Reading an antibody interface on the anti-sigma F factor antagonist

A serine sits near the start of a helix on our target, the anti-sigma F factor antagonist. Beyond it, small glycines lie among larger hydrophobic side chains, leading to an arginine, a tyrosine and a lysine. The binder facing this surface is an antibody Fv.

Target sequence: MKIEFQKKSSALIVKIQGEIDHHCAAIIREKIEKEYQKSDTKNLVFDFEFVTFMDSSGIGMVIGRYKNVLAYGGKTAVVNANEKVSKIFQMAGMQKIIPQYQSVAEALQQMGGVKNAV

Starting binder: VH: QVQLQQSGAELVKPGASVKISCKASGYDFEFDLMNWVKQRPGKGLEWIGQILPLTGNINYNGKFKGKATLTADKSSSTAYMQFSSLTSEDSAVYFCARLDYDGGGAMDYWGQGTTLTVSS VL: DIQMTQTTSSLSASLGDRVSISCRASQDISNELNWYQQKPDGTVKLLIHYASSLQSGVPSRFSGSGFGTDYSLTITNLEQEDIATYFCQQNFQLPFTFGAGTKLEIK

Computed backbone of the complex, before any changes:
């Protein structure tokens, strides 16, 4: 499991490779929290291009980040999810509040770049 | 204190409709899935479906699709399950149960159950 | 659908005993298994989530273990309040499914 961060516009882009299970989800959560605070960004984009598996722990990690980002007025999106990962988001009922897009560029465009003061 | 308070017992005739309520308190009702579970005497537990109150998005067990209808009222923090065309096989205790994926992904709080009796 | 099997329908034990309740899934569920307690009055409580994670407020004499298709709930130092039916449940995929339950009695 590998995790990489990129700041683009007012969003933190989180690229994850591998499987997101109970162990990895906790590590990913901790690293995102640290990087989000440092980056002074508002929005969060998960890039799941290389995510091959996700269980309920991974769903919980994403939802937890969504709730935290929302508390600062930010938006959360997922990009490049395969069919299996996308179906898991449907299982959790979250697809409308954590939208899925086909690319980082599309996600940033749909988030509008609107800035909300902290 | 998370609490789920269900409506009282129902006695109905075959072919009727019934609506069971589940009033939530002690958490952010909109953000957690509300699940419904059926228990007939001696038959164990069957998952009916779930609704996310924030969006109204629903996942049904295919066995109950067309039989049960799930709704939620965000303003009253109340989830509903409506049955149509009731038969004696619908006689059971029905539970609502909260599921919070951020909190572990299991049904961590349950209502007290609502007994539904369908008799001719 | 994933079938959840609890082969023991009832279990008798004495106060202070250690008991284990088994649950088998019809396929690998990657530890997405939860344990529930239903008291004789019908109330239901979550004990264990993700196979082995103890819920807040649940006594430490309860524990969960297993992986893949085979899981168990263990109760040590059995107490009178542990008289209940215990259900396993998978949340690996929809529809969520339950075992038939194991009724625990104190002899």
């Amino acid at each position: 499991m590998k995790i990489e961060f990129q700041k683009k516009s007012s969003a933190l882009i989180v690229k994850i490779q591998g499987e997101i299970d109970h162990h990895c989800a906790a590590i990913i959560r901790e690293k995102i929290e640290k990087e989000y605070q440092k980056s002074d960004t508002k929005n969060l984009v998960f890039d799941f291009e290389f995510v091959t598996f996700m269980d309920s722990s991974g769903i919980g990690m994403v939802i937890g980040r969504y709730k935290n980002v929302l508390a600062y007025g930010g938006k959360t999106a997922v990009v490049n999810a395969n069919e299996k990962v996308s179906k898991i988001f449907q299982m959790a009922g979250m697809q409308k509040i954590i939208p899925q897009y086909q690319s980082v560029a599309e996600a940033l465009q749909q988030m509008g770049g609107v800035k909300n003061a902290v | 204190q998370v609490q789920l308070q269900q409506s009282g017992a129902e006695l109905v005739k075959p072919g009727a409709s019934v609506k069971i309520s589940c009033k939530a308190s002690g958490y952010d009702f909109e953000f957690d899935l509300m699940n419904w579970v059926k228990q007939r005497p001696g038959k164990g537990l069957e998952w009916i479906g779930q609704i996310l109150p924030l969006t109204g998005n629903i996942n049904y067990n295919g066995k109950f699709k067309g039989k049960a209808t799930l709704t939620a009222d965000k303003s009253s923090s109340t989830a509903y399950m409506q049955f149509s065309s009731l038969t004696s096989e619908d006689s059971a205790v029905y539970f609502c149960a909260r599921l919070d994926y951020d909190g572990g992904g299991a049904m961590d709080y349950w209502g007290q159950g609502t007994t539904l009796t369908v008799s001719s | 659908d994933i079938q959840m099997t609890q082969t023991t329908s009832s279990l008798s034990a004495s106060l202070g005993d250690r008991v284990s309740i088994s649950c088998r899934a019809s396929q690998d569920i990657s530890n997405e298994l939860n344990w529930y307690q239903q008291k004789p009055d019908g109330t239901v409580k979550l004990l264990i989530h993700y196979a082995s994670s103890l819920q807040s407020g649940v006594p430490s004499r309860f524990s969960g273990s297993g992986f893949g298709t085979d899981y168990s709930l263990t109760i040590t130092n059995l107490e009178q309040e542990d008289i209940a039916t215990y259900f396993c449940q998978q949340n690996f995929q929809l529809p969520f499914t339950f075992g038939a339950g194991t009724k625990l009695e104190i002899k």

Every structure and binding outcome here is computed, not measured. Binder residues carry H: for the heavy chain or L: for the light chain, target residues have no prefix, and numbering is sequential along each chain. Each design is built on, and compared with, the best one so far, called the parent.

Does a design with H:Phe31Ser and H:Tyr101Leu show enhanced affinity over the starting binder? Prediction: no, greatly diminished.

In the parent, H:Phe31 rests against Tyr66 and Leu70, while H:Tyr101 covers Ser56, Ile59, Ile63 and Ala92. The new serine only grazes Ile63 and Lys67, the leucine meets Ser56 and Gly60, and the binder shifts, changing which of its acidic residues pair with Lys67. Lost aromatic packing is a plausible cause, though the substitutions cannot be judged separately.

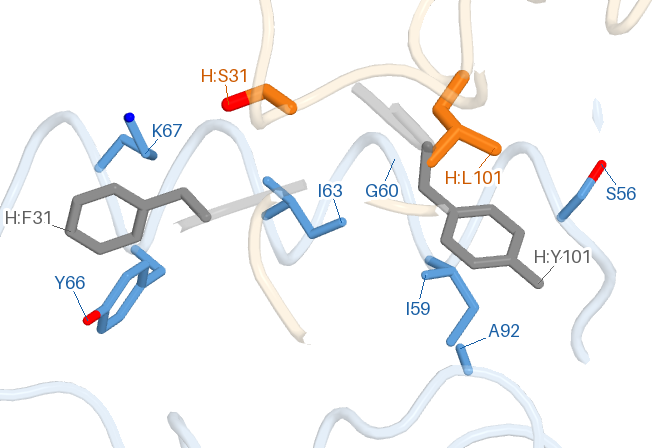
H:Tyr101Leu and H:Phe31Ser near Ser56, Ile63 and Tyr66, with old side chains gray, new ones orange and target residues blue. Only one of the repeated predictions is pictured each time, with dashes for its possible hydrogen bonds; the text counts only contacts that most of the models share.

Does H:Tyr101Arg reduce affinity for the target? Prediction: yes, sharply.

The model finds no reliable placement for this design, so its contacts are unknown. Arginine replaces a flat ring with a flexible, positive side chain, probably a poor match for the nonpolar Ile59, Ile63 and Ala92 that the tyrosine covers.

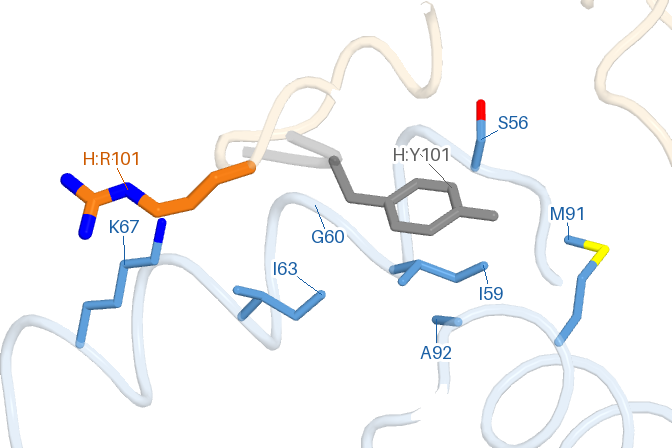
H:Tyr101Arg overlaid on the parent's pose, near Ile59, Ile63 and Ala92.

Does a design with H:Tyr101Asp and L:Tyr50Ile bind more tightly than the parent? Prediction: no, far less tightly.

This pair removes the heavy-chain ring from its hydrophobic patch, along with the light-chain tyrosine that touches His22 and hydrogen-bonds to Asp55. No dependable pose emerges. Burying aspartate is generally costly, but either substitution could be responsible.

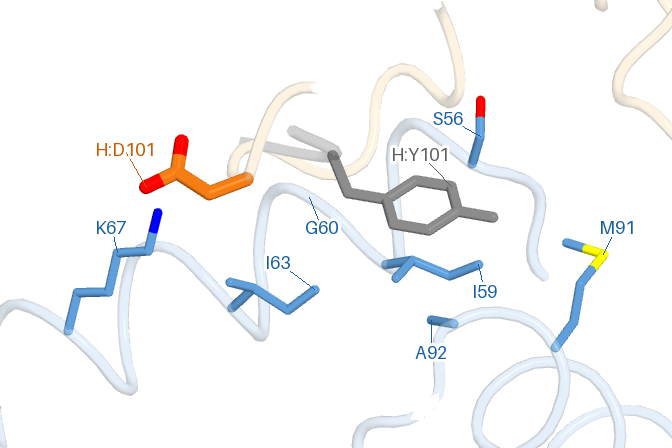
H:Tyr101Asp overlaid on the parent's pose, near Ser56, Ile59 and Ile63.

Imagine a binder that differs from the parent only by L:Tyr50Lys. How would its affinity compare? Prediction: higher, and it becomes the parent.

The tyrosine's contacts with His22 and Asp55 give way to a lysine that hydrogen-bonds to Ser56 and lies against Ser56 and Ser57. A flexible hydrogen-bond donor may suit these small polar residues. No salt bridge to Asp55 appears.

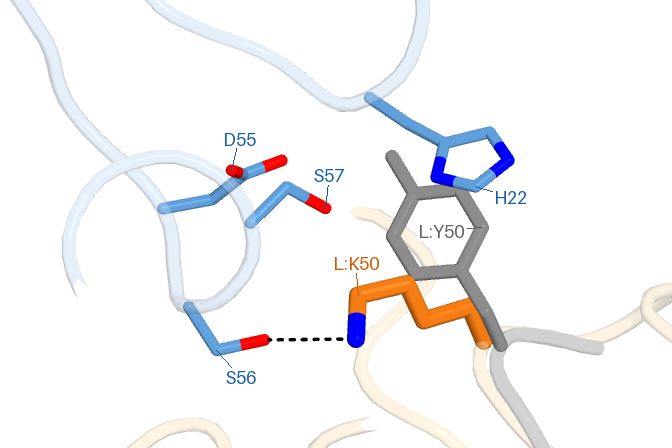
L:Tyr50Lys beside His22, Asp55, Ser56 and Ser57.

If the binder carried L:Lys50Tyr and L:Phe92Lys, would binding get stronger? Prediction: yes, and this design is the new parent.

The restored tyrosine returns to His22. L:Phe92 only brushes Met91, and the lysine replacing it has no lasting target contact. The binder shifts: H:Asp28 takes over from H:Asp32 in a salt bridge to Lys67, H:Thr55 gains a backbone hydrogen bond to Lys96, and H:Phe31 and H:Leu33 leave Leu70 and Ala92, respectively. Only L:Phe92Lys now differs from the start, so it accounts for the net gain, apparently indirectly.

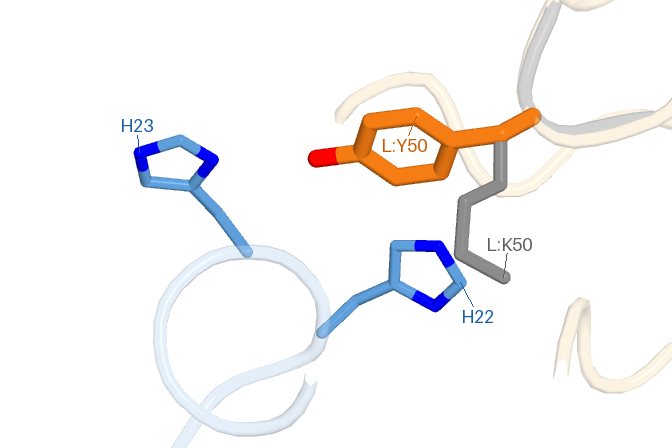
L:Lys50Tyr near His22 and His23, with the earlier binder overlaid on the new pose.

Do H:Phe31Trp and H:Asn57His enhance affinity over the parent? Prediction: no, they diminish it greatly.

Tryptophan keeps the phenylalanine's contacts with Tyr66 and Lys67 and adds Leu70. Histidine still touches Gly93 but lacks the asparagine's Ala92 contact and hydrogen bond to the Met91 backbone. The pose moves, breaking the H:Thr55 bond to Lys96 and a salt bridge from H:Asp102 to Arg65. Those losses may outweigh the added packing, though neither substitution is tested alone.

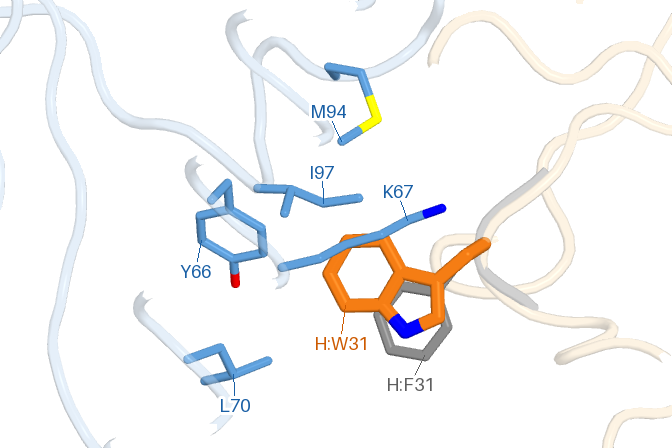
H:Phe31Trp near Tyr66, Lys67 and Leu70, with the earlier binder overlaid on the new pose.

Do H:Leu52Tyr and H:Asp102Tyr reduce affinity? Prediction: yes, by a wide margin.

H:Leu52 hardly reaches Ile63, whereas H:Asp102 forms salt bridges with Arg29 and Arg65 and sits against Gly60 and Gly64. The new complex cannot be modelled with confidence. A bulky, neutral ring cannot replace that charge pairing, although crowding at position 52 may also contribute.

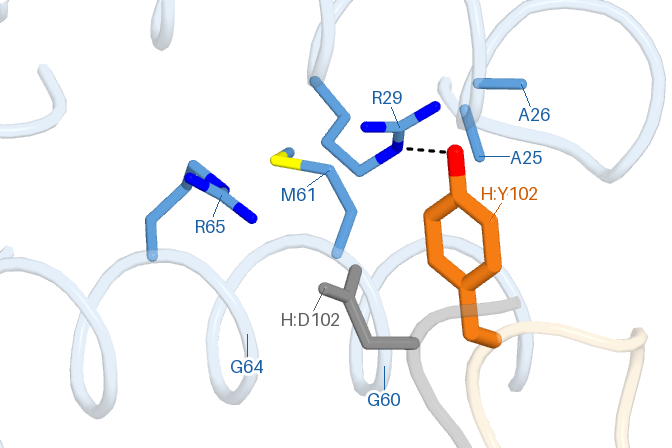
H:Asp102Tyr among Arg29, Gly60, Gly64 and Arg65.

Does the H:Gly105Gln design bind more tightly than the parent? Prediction: yes, and the substitution is carried forward.

Glycine makes no consistent contact here. Glutamine reaches His22 and Ser57 and hydrogen-bonds to Ser56, while L:Glu32 gains a hydrogen bond to His22. Filling this polar spot with an amide seems to outweigh the loss of the H:Asn57 bond to the Met91 backbone.

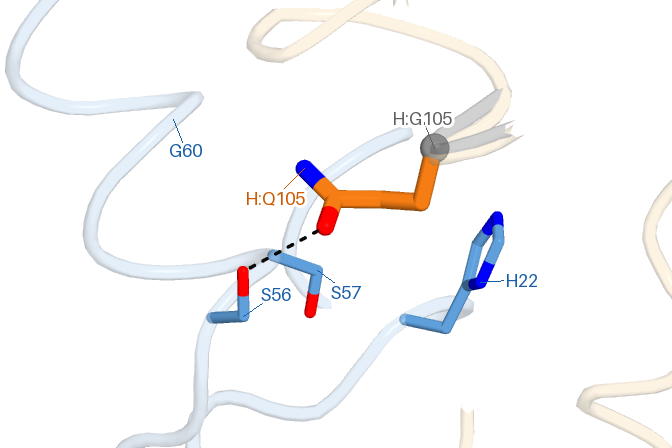
H:Gly105Gln beside His22, Ser56 and Ser57.

Suppose the only change is L:Glu32Tyr. How would affinity compare? Prediction: roughly unchanged, so the parent stays.

The glutamate hydrogen-bonds to His22 but lies near Asp55, another negative charge. Tyrosine removes that repulsion and hydrogen-bonds to both Asp55 and the His22 backbone. The chemistry looks tidier, but H:Gln105 loses its packing against His22, so the changes may simply cancel.

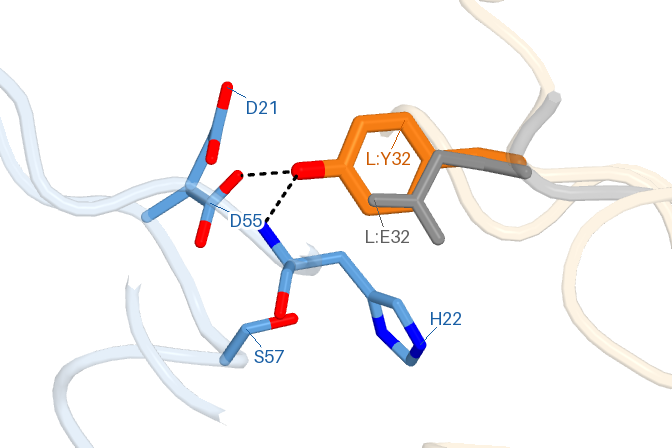
L:Glu32Tyr near Asp21, His22 and Asp55.

If the binder carried H:Gly104Asn, would binding get stronger? Prediction: no, it would stay about the same.

Glycine and asparagine both just skim His22. Unlike its neighbor at 105, this position gains no real partner from an added amide, and the parent keeps its glycine.

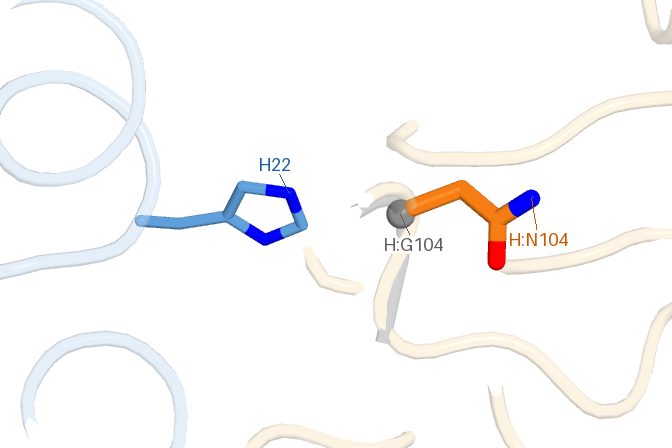
H:Gly104Asn next to His22.

Does a design with H:Asn57Ile and H:Gly104His show enhanced affinity? Prediction: no, it is comparable, and neither substitution is kept.

Isoleucine retains the asparagine's contact with Ala92 and adds Gly93, while histidine, like glycine, scarcely meets His22. Elsewhere H:Tyr101 gains Ser56 and H:Thr55 loses Ile97, which looks like an even trade.

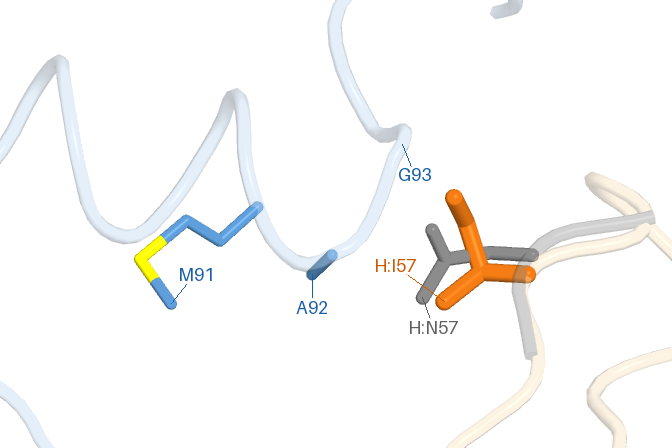
H:Asn57Ile beside Met91, Ala92 and Gly93.

Do H:Asn57Tyr and H:Tyr101Lys reduce affinity? Prediction: yes, severely.

The new tyrosine extends beyond Ala92 to Met91 and Gly93 and hydrogen-bonds to the Met91 backbone. Lysine keeps Gly60 and Ile63 but trades Ile59 for Gly64, bringing its positive charge close to Lys67. H:Asp102 also loses its salt bridge to Arg29. The lysine is the likelier culprit, given the arginine result at 101, but this pair does not isolate it.

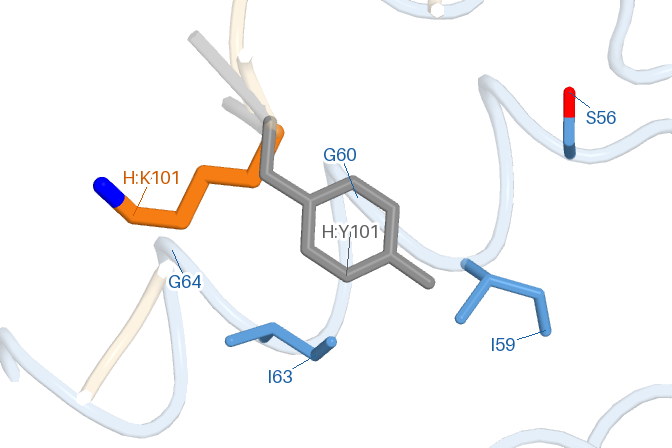
H:Tyr101Lys near Ile59, Gly60, Ile63 and Gly64.

Does the H:Gln105Leu design bind more tightly than the parent? Prediction: no, much less tightly.

Leucine is close to glutamine in size but cannot make its side-chain hydrogen bond to Ser56. The resulting pose is too uncertain to read, yet the outcome suggests that the space by His22 and Ser57 calls for polarity in whatever fills it.

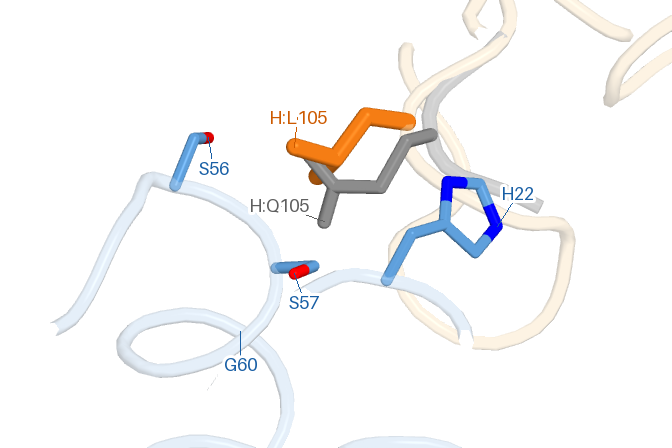
H:Gln105Leu overlaid on the parent's pose, near His22, Ser56 and Ser57.

Picture the parent with H:Asp102Ser alone. How would its affinity compare? Prediction: far lower.

Serine gives up the salt bridges to Arg29 and Arg65 and makes only glancing contact with Arg29, Gly60 and Gly64. The aspartate does sit near the like-charged Glu33, but its pairing with the arginines appears to be worth much more than that repulsion costs.

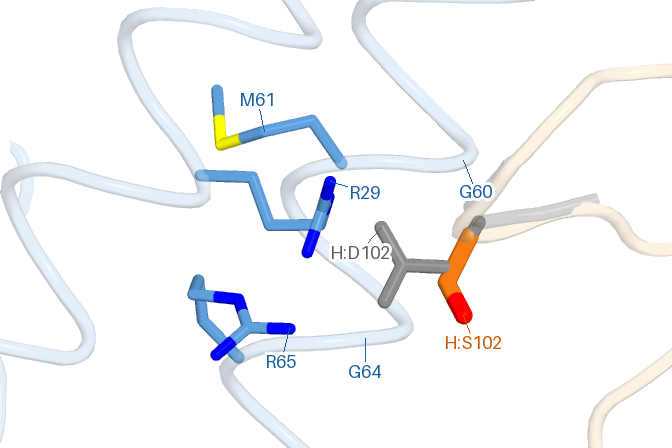
H:Asp102Ser among Arg29, Gly60, Gly64 and Arg65.

If the binder carried H:Thr55Ile, would binding strengthen? Prediction: no, it would stay about level, and the parent stands.

Threonine touches Ile97 and makes a backbone hydrogen bond to Lys96. With isoleucine that bond is gone, but the side chain spreads across Gly93, Lys96 and Ile97. Broader packing plausibly makes up the difference.

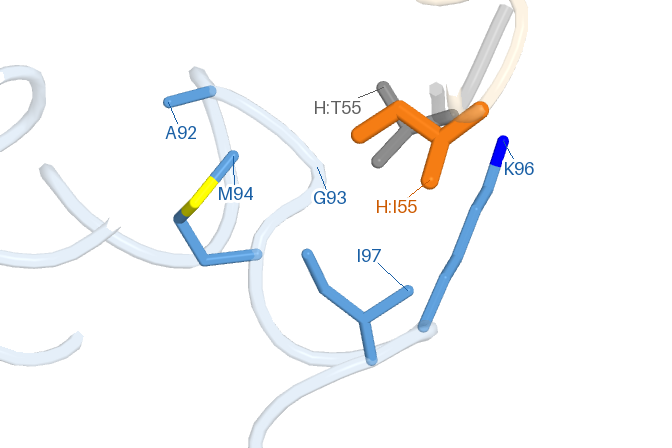
H:Thr55Ile near Gly93, Lys96 and Ile97.

Do H:Asp28Gln and H:Phe31Glu enhance affinity over the parent? Prediction: no, it is greatly diminished.

The pair removes the aspartate that salt-bridges to Lys67 and the ring that leans on Tyr66 and Lys67. Glutamate could in principle pair with that lysine, but the model offers no trustworthy pose to show it. Either loss could explain the drop.

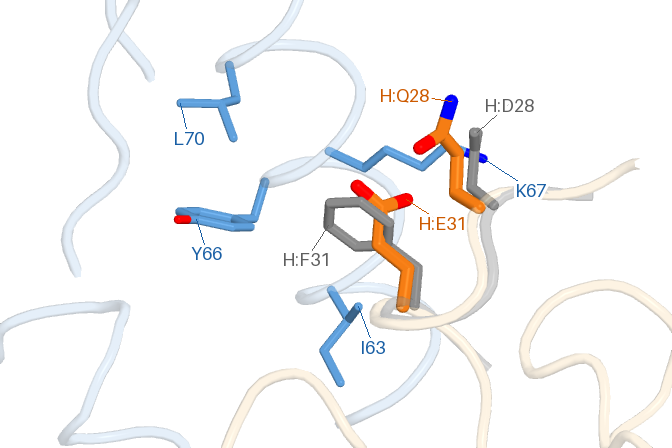
H:Phe31Glu and H:Asp28Gln overlaid on the parent's pose, near Tyr66, Lys67 and Leu70.

The best design overall is the starting binder with L:Phe92Lys and H:Gly105Gln. It is predicted to bind far better than the start, and its interface is modelled with confidence.

Final binder: VH: QVQLQQSGAELVKPGASVKISCKASGYDFEFDLMNWVKQRPGKGLEWIGQILPLTGNINYNGKFKGKATLTADKSSSTAYMQFSSLTSEDSAVYFCARLDYDGGQAMDYWGQGTTLTVSS VL: DIQMTQTTSSLSASLGDRVSISCRASQDISNELNWYQQKPDGTVKLLIHYASSLQSGVPSRFSGSGFGTDYSLTITNLEQEDIATYFCQQNKQLPFTFGAGTKLEIK

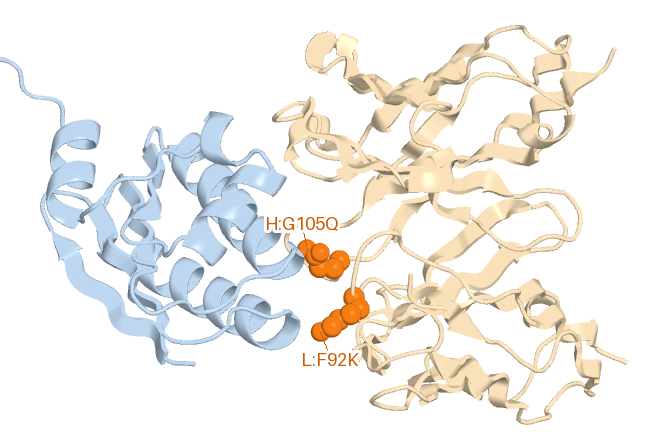
The final complex, with the target pale blue, the binder pale orange and side chains that differ from the start as orange spheres.

The predictions favor an interface centered on the third heavy-chain loop: aromatic H:Tyr101 against Ile59, Gly60 and Ile63, acidic H:Asp102 between Arg29 and Arg65, and polar H:Gln105 reaching Ser56. Around this core, H:Asp28 pairs with Lys67, while H:Phe31 and H:Leu54 supply hydrophobic contact with Tyr66. Every design replacing H:Phe31 fares much worse, though always alongside another substitution.

On the light chain, the predictions prefer lysine to phenylalanine at 92, for reasons its own contacts do not explain. L:Tyr50 rests on His22; lysine there improves the starting binder but is untested with L:Lys92. The edges are more forgiving, accepting tyrosine at L:32, isoleucine at H:55 or H:57, and asparagine or histidine at H:104 without predicted gain. The changes to avoid are trading the ring at H:101 for a charge, removing the acid at H:102, and swapping the amide at H:105 for a purely hydrophobic side chain.